Biochemist: What surface of the target does this nanobody cover? Here are the sequences.

Target, Peptidase E from Bacteroidota: MKHLKYFTLLIVIPLLAFSVHKYYISLCEIEYVEEQKSIQITLGMFIDDLEVTLNKSNDTILNLATTDEVKNIDKYYKSYLNKHFKIIVNNKLQIYNYIGKEYDGDLVRFYLEITNIKSINSIEVINNCLFETFEDQENIIKIKANNINKTFYLNRKNDKGLLKF

Starting nanobody: QVQLVESGGGLVQAGGSLRLSCAASGFTSSLMNAAWFRRAPGKEREFVAAIMFVIDATFYTDSVKGRFTISRDHAKNTVSLQMNSLRPEDTAVYYCAASTAYRPIEENYQYWGQGTRVTVSA

The two are predicted to dock like this:
Amino acid sequence: MKHLKYFTLLIVIPLLAFSVHKYYISLCEIEYVEEQKSIQITLGMFIDDLEVTLNKSNDTILNLATTDEVKNIDKYYKSYLNKHFKIIVNNKLQIYNYIGKEYDGDLVRFYLEITNIKSINSIEVINNCLFETFEDQENIIKIKANNINKTFYLNRKNDKGLLKF
Amino acid sequence: QVQLVESGGGLVQAGGSLRLSCAASGFTSSLMNAAWFRRAPGKEREFVAAIMFVIDATFYTDSVKGRFTISRDHAKNTVSLQMNSLRPEDTAVYYCAASTAYRPIEENYQYWGQGTRVTVSA
């Protein structure tokens, strides 16, 4: 009766098909502050999405935004951002300063800065954060510079936004 | 403590337009996003559109992209849904929802309006 016992396994239920529509997004604001000659950046990501990504890519458990968070978490954040978030100003790749982070509800915000920018003729943002983990990830970038506001909706098919003045 | 009141529903011919409005009152400074959901007869409630208050970023379900526009008026403390090129399948009760969380998923919305009916005739 070997074949009869194999018929009892049949309801692995696709309860997963119950359409929890989950949006995978990041939120970035970039502002050129002419009087300070600086580009000021706030980059927000959902803590749980970033945790999934960092745990997988580093083969570890980081425990973001909890009492068990690894003490060197900023090293992981800096390394990740340097790889996945790039700013090009006047056709020159920029090195930005990592000012810090803030946990706010379900979001982590990163504060970044580029100094000594006397003027902006063009700015290009490359942001592929979380694309390796989430197929539907959308990285939203609002740029404020030279009295212009421009919003880009980046995804796996297009990870760049270019604004010329 | 937050109250949401929808308006602007009604009967419209296919191809027509309606503008829904959602007025918020009470302790609204903690709200991080607002959304429109809808429930068609005999169907589950589904997401339509959301606006994130941090940068006014907008999101739409695929079936309404290019036809519906969500927007926010800071001065009036309102969120609107402009619905153009309406189809019979857009017939539903439309609900305004708001959340103190950033992620626009249905389980995060604590505040809901009573709904406003939209009927699109063939």
């Amino acid at each position: 009766m070997k074949h009869l016992k194999y018929f009892t396994l049949l309801i692995v239920i696709p309860l997963l098909a119950f359409s929890v529509h989950k949006y995978y997004i990041s939120l970035c604001e970039i502002e050129y502050v002419e009087e300070q000659k600086s580009i000021q950046i706030t980059l927000g990501m959902f803590i749980d999405d970033l945790e999934v990504t960092l745990n997988k890519s580093n083969d570890t458990i980081l425990n973001l935004a909890t009492t068990d968070e690894v003490k060197n978490i900023d090293k992981y954040y800096k390394s990740y951002l340097n790889k996945h978030f790039k700013i090009i100003v006047n056709n020159k790749l920029q090195i930005y300063n990592y000012i810090g982070k803030e946990y706010d509800g379900d979001l982590v915000r990163f504060y970044l800065e580029i100094t000594n920018i006397k003027s902006i003729n063009s700015i290009e943002v490359i942001n592929n954060c979380l694309f390796e983990t989430f197929e539907d990830q959308e990285n939203i970038i609002k740029i404020k510079a030279n009295n212009i506001n421009k919003t880009f909706y980046l995804n796996r098919k297009n990870d760049k936004g270019l604004l010329k003045f | 403590q937050v109250q949401l009141v929808e308006s602007g529903g009604g009967l419209v011919q296919a191809g027509g337009s309606l503008r829904l409005s959602c007025a918020a009152s009470g302790f609204t400074s903690s709200l991080m996003n607002a959304a429109w959901f809808r429930r068609a007869p005999g169907k589950e409630r589904e997401f339509v559109a959301a606006i994130m208050f941090v940068i006014d970023a907008t999101f739409y379900t695929d079936s309404v992209k290019g036809r519906f526009t969500i927007s926010r008026d800071h001065a009036k403390n309102t969120v609107s849904l402009q619905m153009n090129s309406l189809r019979p399948e857009d017939t539903a009760v439309y609900y305004c929802a708001a959340s103190t969380a950033y992620r626009p998923i249905e389980e995060n919305y604590q505040y809901w309006g009573q709904g406003t009916r939209v009927t699109v005739s063939a």

Structural biologist: It covers several strands and neighbouring loops, where the target's Tyr23, Ile25, Leu27, Phe46 and Ile140 lie among charged residues such as Asp48, Asp49 and Arg109. Numbering is sequential along each chain, with no antibody scheme. Every structure and binding outcome here is computed rather than measured. Each candidate is compared with the template, the best design so far.

Biochemist: Would Y102F be worth keeping?

Structural biologist: No, predicted binding declines. The binder's Tyr102, in CDR3, hydrogen-bonds to target Asp104 and Arg109. Phenylalanine lacks the hydroxyl, a plausible cause, though this candidate cannot be placed reliably on the target.

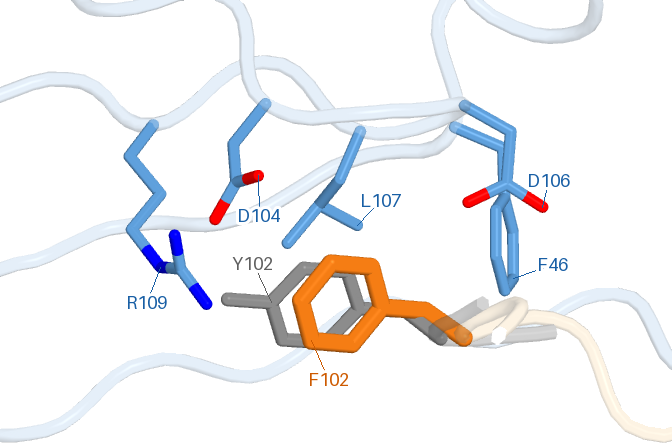
Y102F, with the old side chain gray, the new one orange, and target residues including Asp104 and Arg109 blue. These views use one predicted model apiece and draw its polar contacts as dashes; the discussion ignores those that don't recur across predictions.

Biochemist: What does A101L do to affinity?

Structural biologist: It raises predicted affinity. In CDR3, alanine only grazes target Asp106, while leucine rests against both Gly105 and Asp106. Covering that loop seems to outweigh losing binder Thr58's backbone hydrogen bond to target Tyr153 and binder Tyr102's contact with target Phe46. This becomes the template.

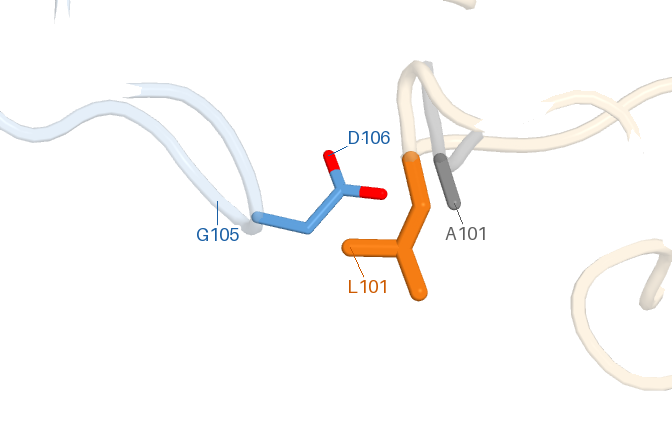
A101L beside target Gly105 and Asp106.

Biochemist: Does L101Y outperform that template?

Structural biologist: No, it is predicted to do far worse. Leucine's fit against target Gly105 and Asp106 gives way to an uncertain binding mode. Tyrosine may be too large here.

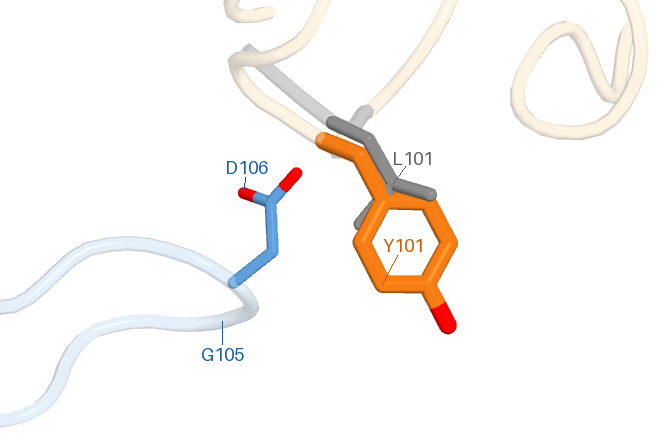
L101Y beside target Gly105 and Asp106.

Biochemist: I need a binder at least as good as the template. Does I55T clear that bar?

Structural biologist: No, its modelled binding falls far short. The binder's Ile55, in CDR2, lies against target Leu27 and Glu29, with a backbone hydrogen bond to Lys142. Threonine yields no dependable complex, perhaps because its hydroxyl puts polarity where nonpolar packing is needed.

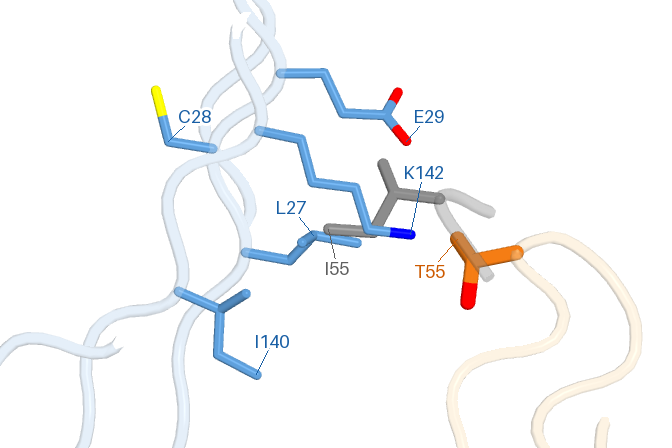
I55T near target Leu27, Glu29 and Lys142.

Biochemist: Is Y102K worth adopting?

Structural biologist: No, predicted binding drops sharply, and the arrangement becomes uncertain. Lysine probably cannot reproduce the ring's packing against target Asp104 and Leu107, and it would bring positive charge near Arg109.

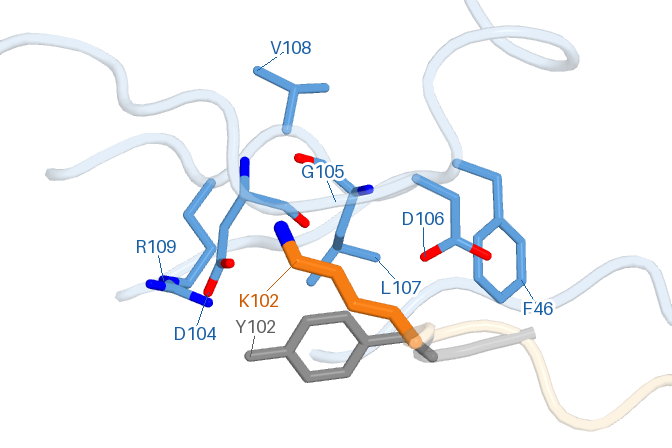
Y102K laid onto the template's pose, near target Asp104, Leu107 and Arg109.

Biochemist: How does I55V affect affinity?

Structural biologist: Predicted affinity holds steady. Valine keeps the contact with target Glu29, loses Leu27, and packs against Lys142 instead of hydrogen-bonding to it. Binder Tyr102 also regains target Phe46. Valine is shaped like threonine, suggesting that polarity is threonine's problem. The template keeps isoleucine.

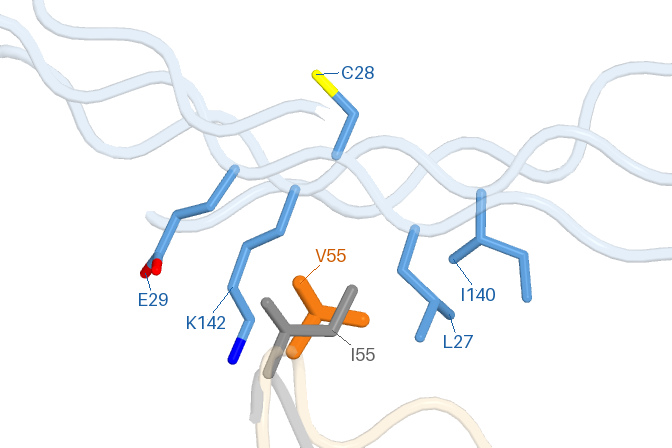
I55V near target Leu27, Glu29 and Lys142.

Biochemist: With A101L in place, does Y102F beat the template?

Structural biologist: No, it again underperforms in the prediction. The ring sits against target Phe46, Asp104 and Leu107 and the backbone bond to Asp106 survives, but the hydrogen bonds to Asp104 and Arg109 vanish, pointing to the hydroxyl's value. Binder Arg103 also meets target Lys22, bringing like charges together.

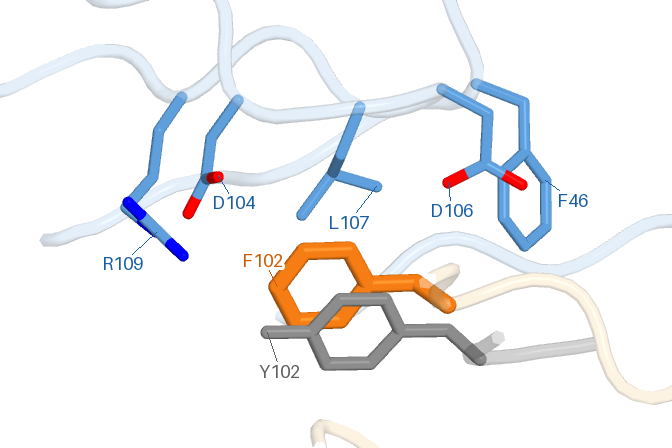
Y102F among target Phe46, Asp104, Leu107 and Arg109.

Biochemist: Does V54E at least match the template?

Structural biologist: Yes, and its predicted binding surpasses it. The CDR2 valine hardly reaches target Leu27. Glutamate lies along Leu27 and Leu107 and forms a salt bridge with Arg109, so its carbon stem and charged tip appear to suit this mixed patch. The mutation is carried forward.

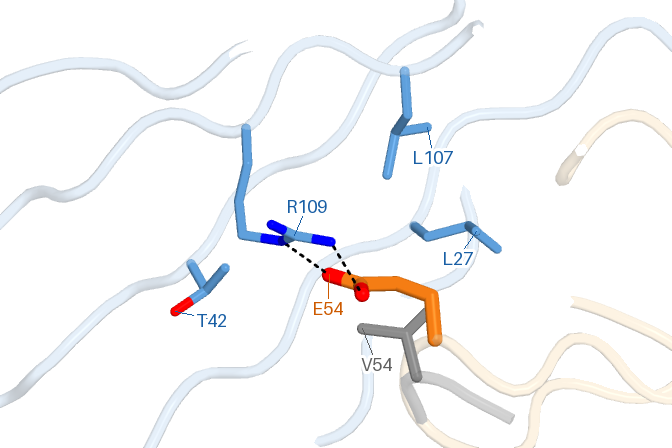
V54E near target Leu27, Leu107 and Arg109.

Biochemist: Would R103V be worth including?

Structural biologist: No, computed binding declines steeply, with no trustworthy placement. The binder's Arg103, in CDR3, forms salt bridges with target Asp48 and Asp49, leans on Phe46 and hydrogen-bonds to the backbone of Tyr23. Valine presumably lacks both the reach and the charge required.

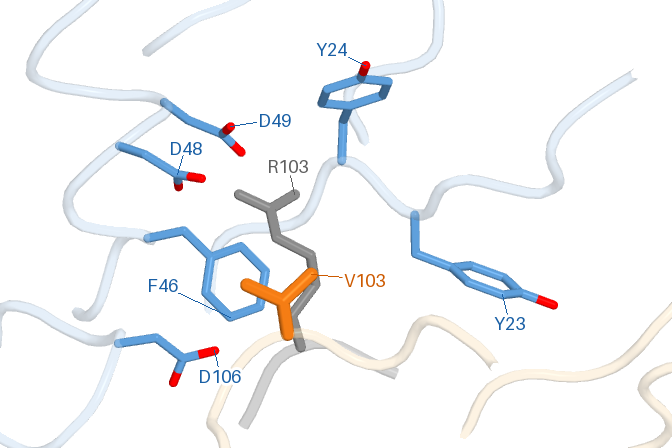
R103V laid onto the template's pose, near target Tyr23, Phe46, Asp48 and Asp49.

Biochemist: What happens to affinity with I55F?

Structural biologist: Nothing meaningful, by prediction. In this template, isoleucine touches target Leu27 and Cys28. Phenylalanine adds Glu29 but loses the backbone bond to Lys142, possibly an even trade. Isoleucine stays.

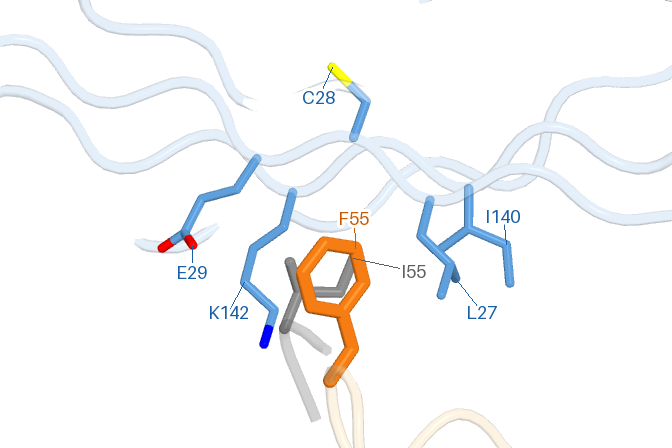
I55F near target Leu27, Cys28, Glu29 and Lys142.

Biochemist: Does D56E bind better than the template?

Structural biologist: No, it is expected to bind worse. The CDR2 aspartate just brushes target Lys142, and glutamate finds no lasting partner. Binder Glu54 loses its packing with target Leu27 and Leu107, and binder Ile55 its bond to target Lys142. The longer side chain may unsettle the loop.

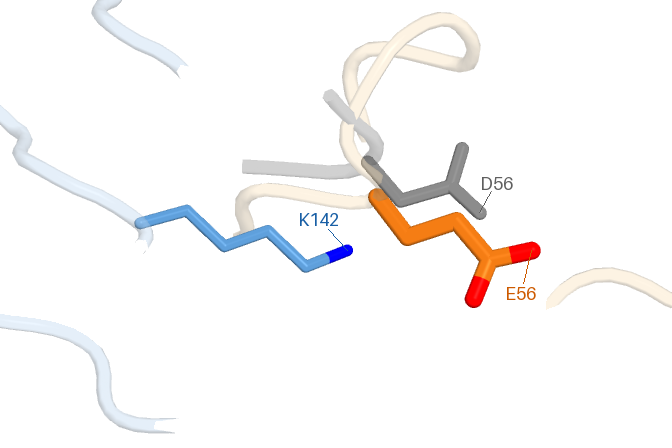
D56E beside target Lys142.

Biochemist: Does M52I meet the template's standard?

Structural biologist: Yes, it exceeds it in predicted binding and becomes the template. In CDR2, methionine presses against target Ile25 and Leu27, which isoleucine merely skims, while binder Tyr102 regains target Phe46. The shorter side chain might let the interface settle better, but the local contacts don't explain the gain.

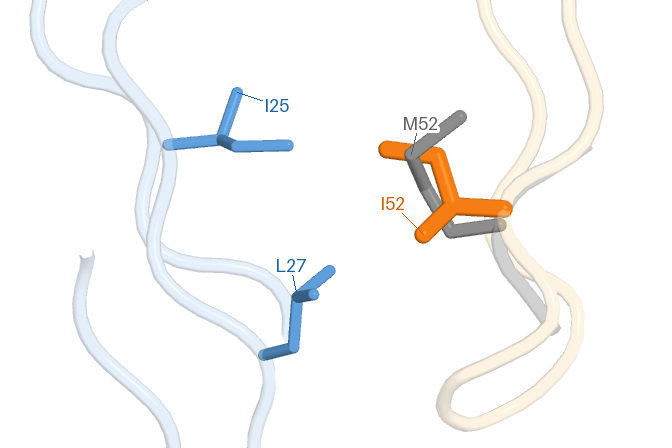
M52I beside target Ile25 and Leu27.

Biochemist: Should I55G be kept for binding?

Structural biologist: No, predicted binding is far weaker. Glycine retains the backbone bond to target Lys142 but gives up Leu27 and Cys28, and binder Tyr102 loses target Phe46. The backbone bond apparently cannot stand in for side-chain packing.

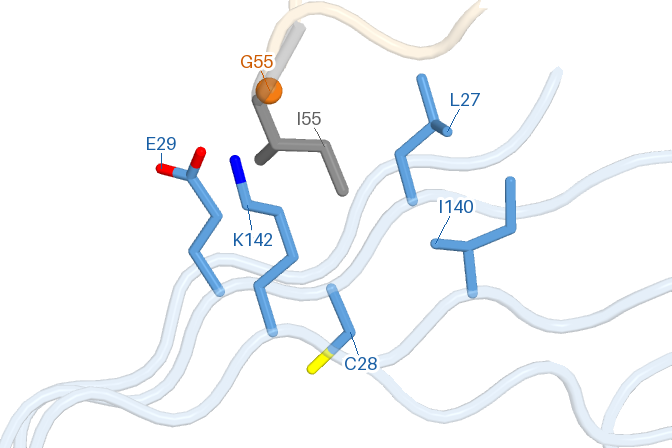
I55G near target Leu27, Cys28 and Lys142.

Biochemist: Does A34M shift affinity?

Structural biologist: Computed affinity barely changes. Neither residue at this CDR1 position makes sustained contact with the target, and alanine stays.

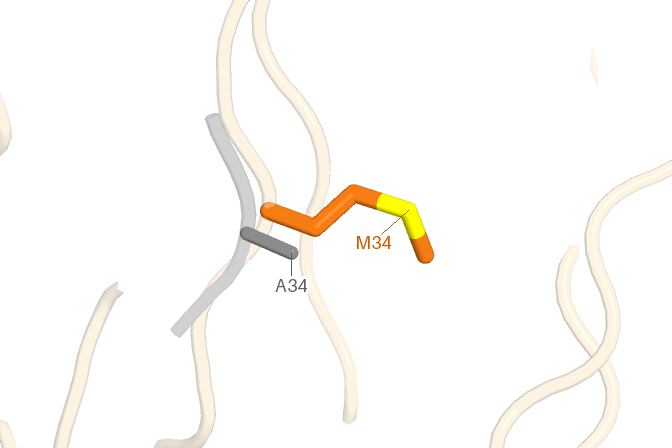
A34M, with no target residue close enough to draw.

Biochemist: With M52I present, does I55F outperform the template?

Structural biologist: No, here it is predicted to underperform. The ring contacts target Leu27, Cys28, Glu29 and Lys142, but the backbone bond to Lys142 goes, and binder Glu54 loses its packing with target Leu27 and Leu107. Tolerance for this bulk seems to depend on the residue at binder position 52.

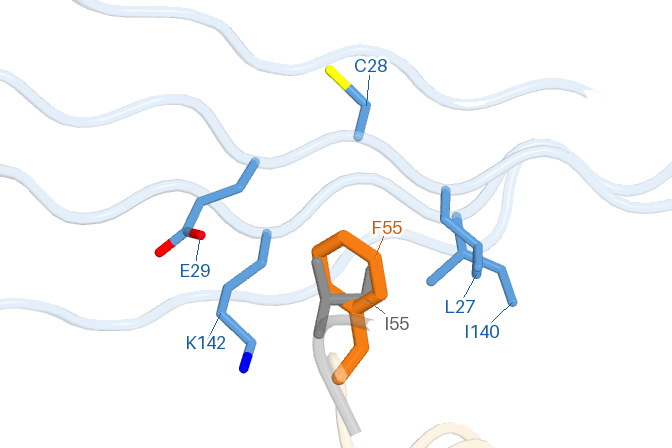
I55F beside target Leu27, Cys28, Glu29 and Lys142.

Biochemist: Is L101H at least as good as the template?

Structural biologist: Yes, it matches it in modelled binding. Histidine rests on target Asp106 as leucine does. Binder Pro104 gains target Ile25, while binder Tyr102 loses target Phe46. Moderate size may matter more here than hydrophobicity. Leucine stays.

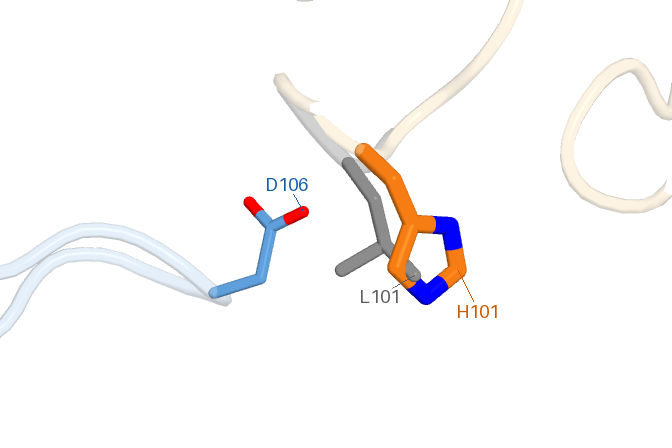
L101H beside target Asp106.

Biochemist: Would adopting R103Y help binding?

Structural biologist: No, predicted binding falls heavily, and no convincing complex emerges. Tyrosine offers more bulk than valine, but neither can form arginine's salt bridges with target Asp48 and Asp49, which suggests that the charge matters.

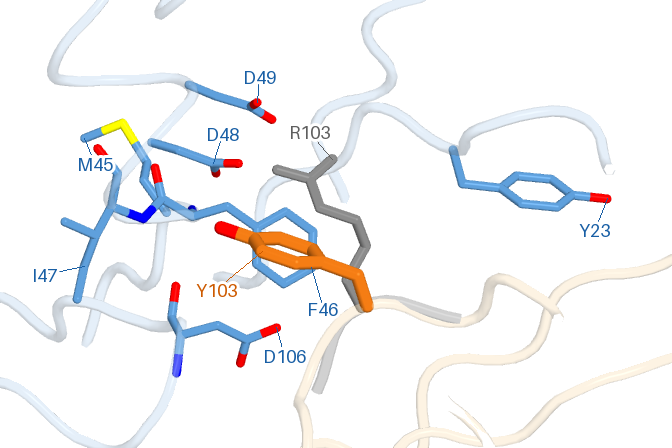
R103Y laid onto the template's pose, near target Phe46, Asp48 and Asp49.

Biochemist: Which candidate is best overall?

Structural biologist: The one carrying M52I/V54E/A101L. It is predicted to bind far better than the start, with a confidently modelled interface.

Its sequence: QVQLVESGGGLVQAGGSLRLSCAASGFTSSLMNAAWFRRAPGKEREFVAAIIFEIDATFYTDSVKGRFTISRDHAKNTVSLQMNSLRPEDTAVYYCAASTLYRPIEENYQYWGQGTRVTVSA

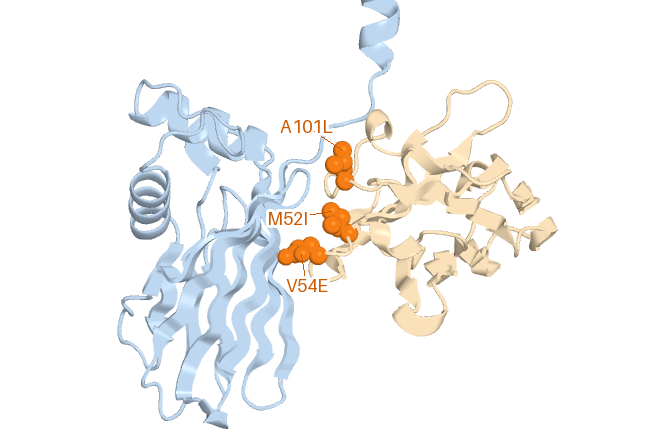
The final complex, with the target pale blue, the binder pale orange and the side chains of M52I/V54E/A101L as orange spheres.

Biochemist: So what does this target want from a binder?

Structural biologist: In CDR3, the predictions favor Arg103 facing target Asp48 and Asp49, Tyr102 with its hydroxyl reaching target Asp104 and Arg109, and a medium-sized residue at 101, leucine or histidine, against target Asp106.

In CDR2, they favor glutamate at 54 to pair with target Arg109, isoleucine over methionine at 52, and a branched nonpolar residue at 55 over the target strand bearing Leu27 to Glu29. The binder's Phe47, Ala57 and Phe59 together cover target Tyr23, Ile25 and Ile140, though no candidate varies them.

The predictions disfavor removing the charge at binder position 103 or the hydroxyl at 102, placing tyrosine at 101, and lengthening Asp56. At 55, they weigh strongly against glycine and threonine, while phenylalanine is neutral at best.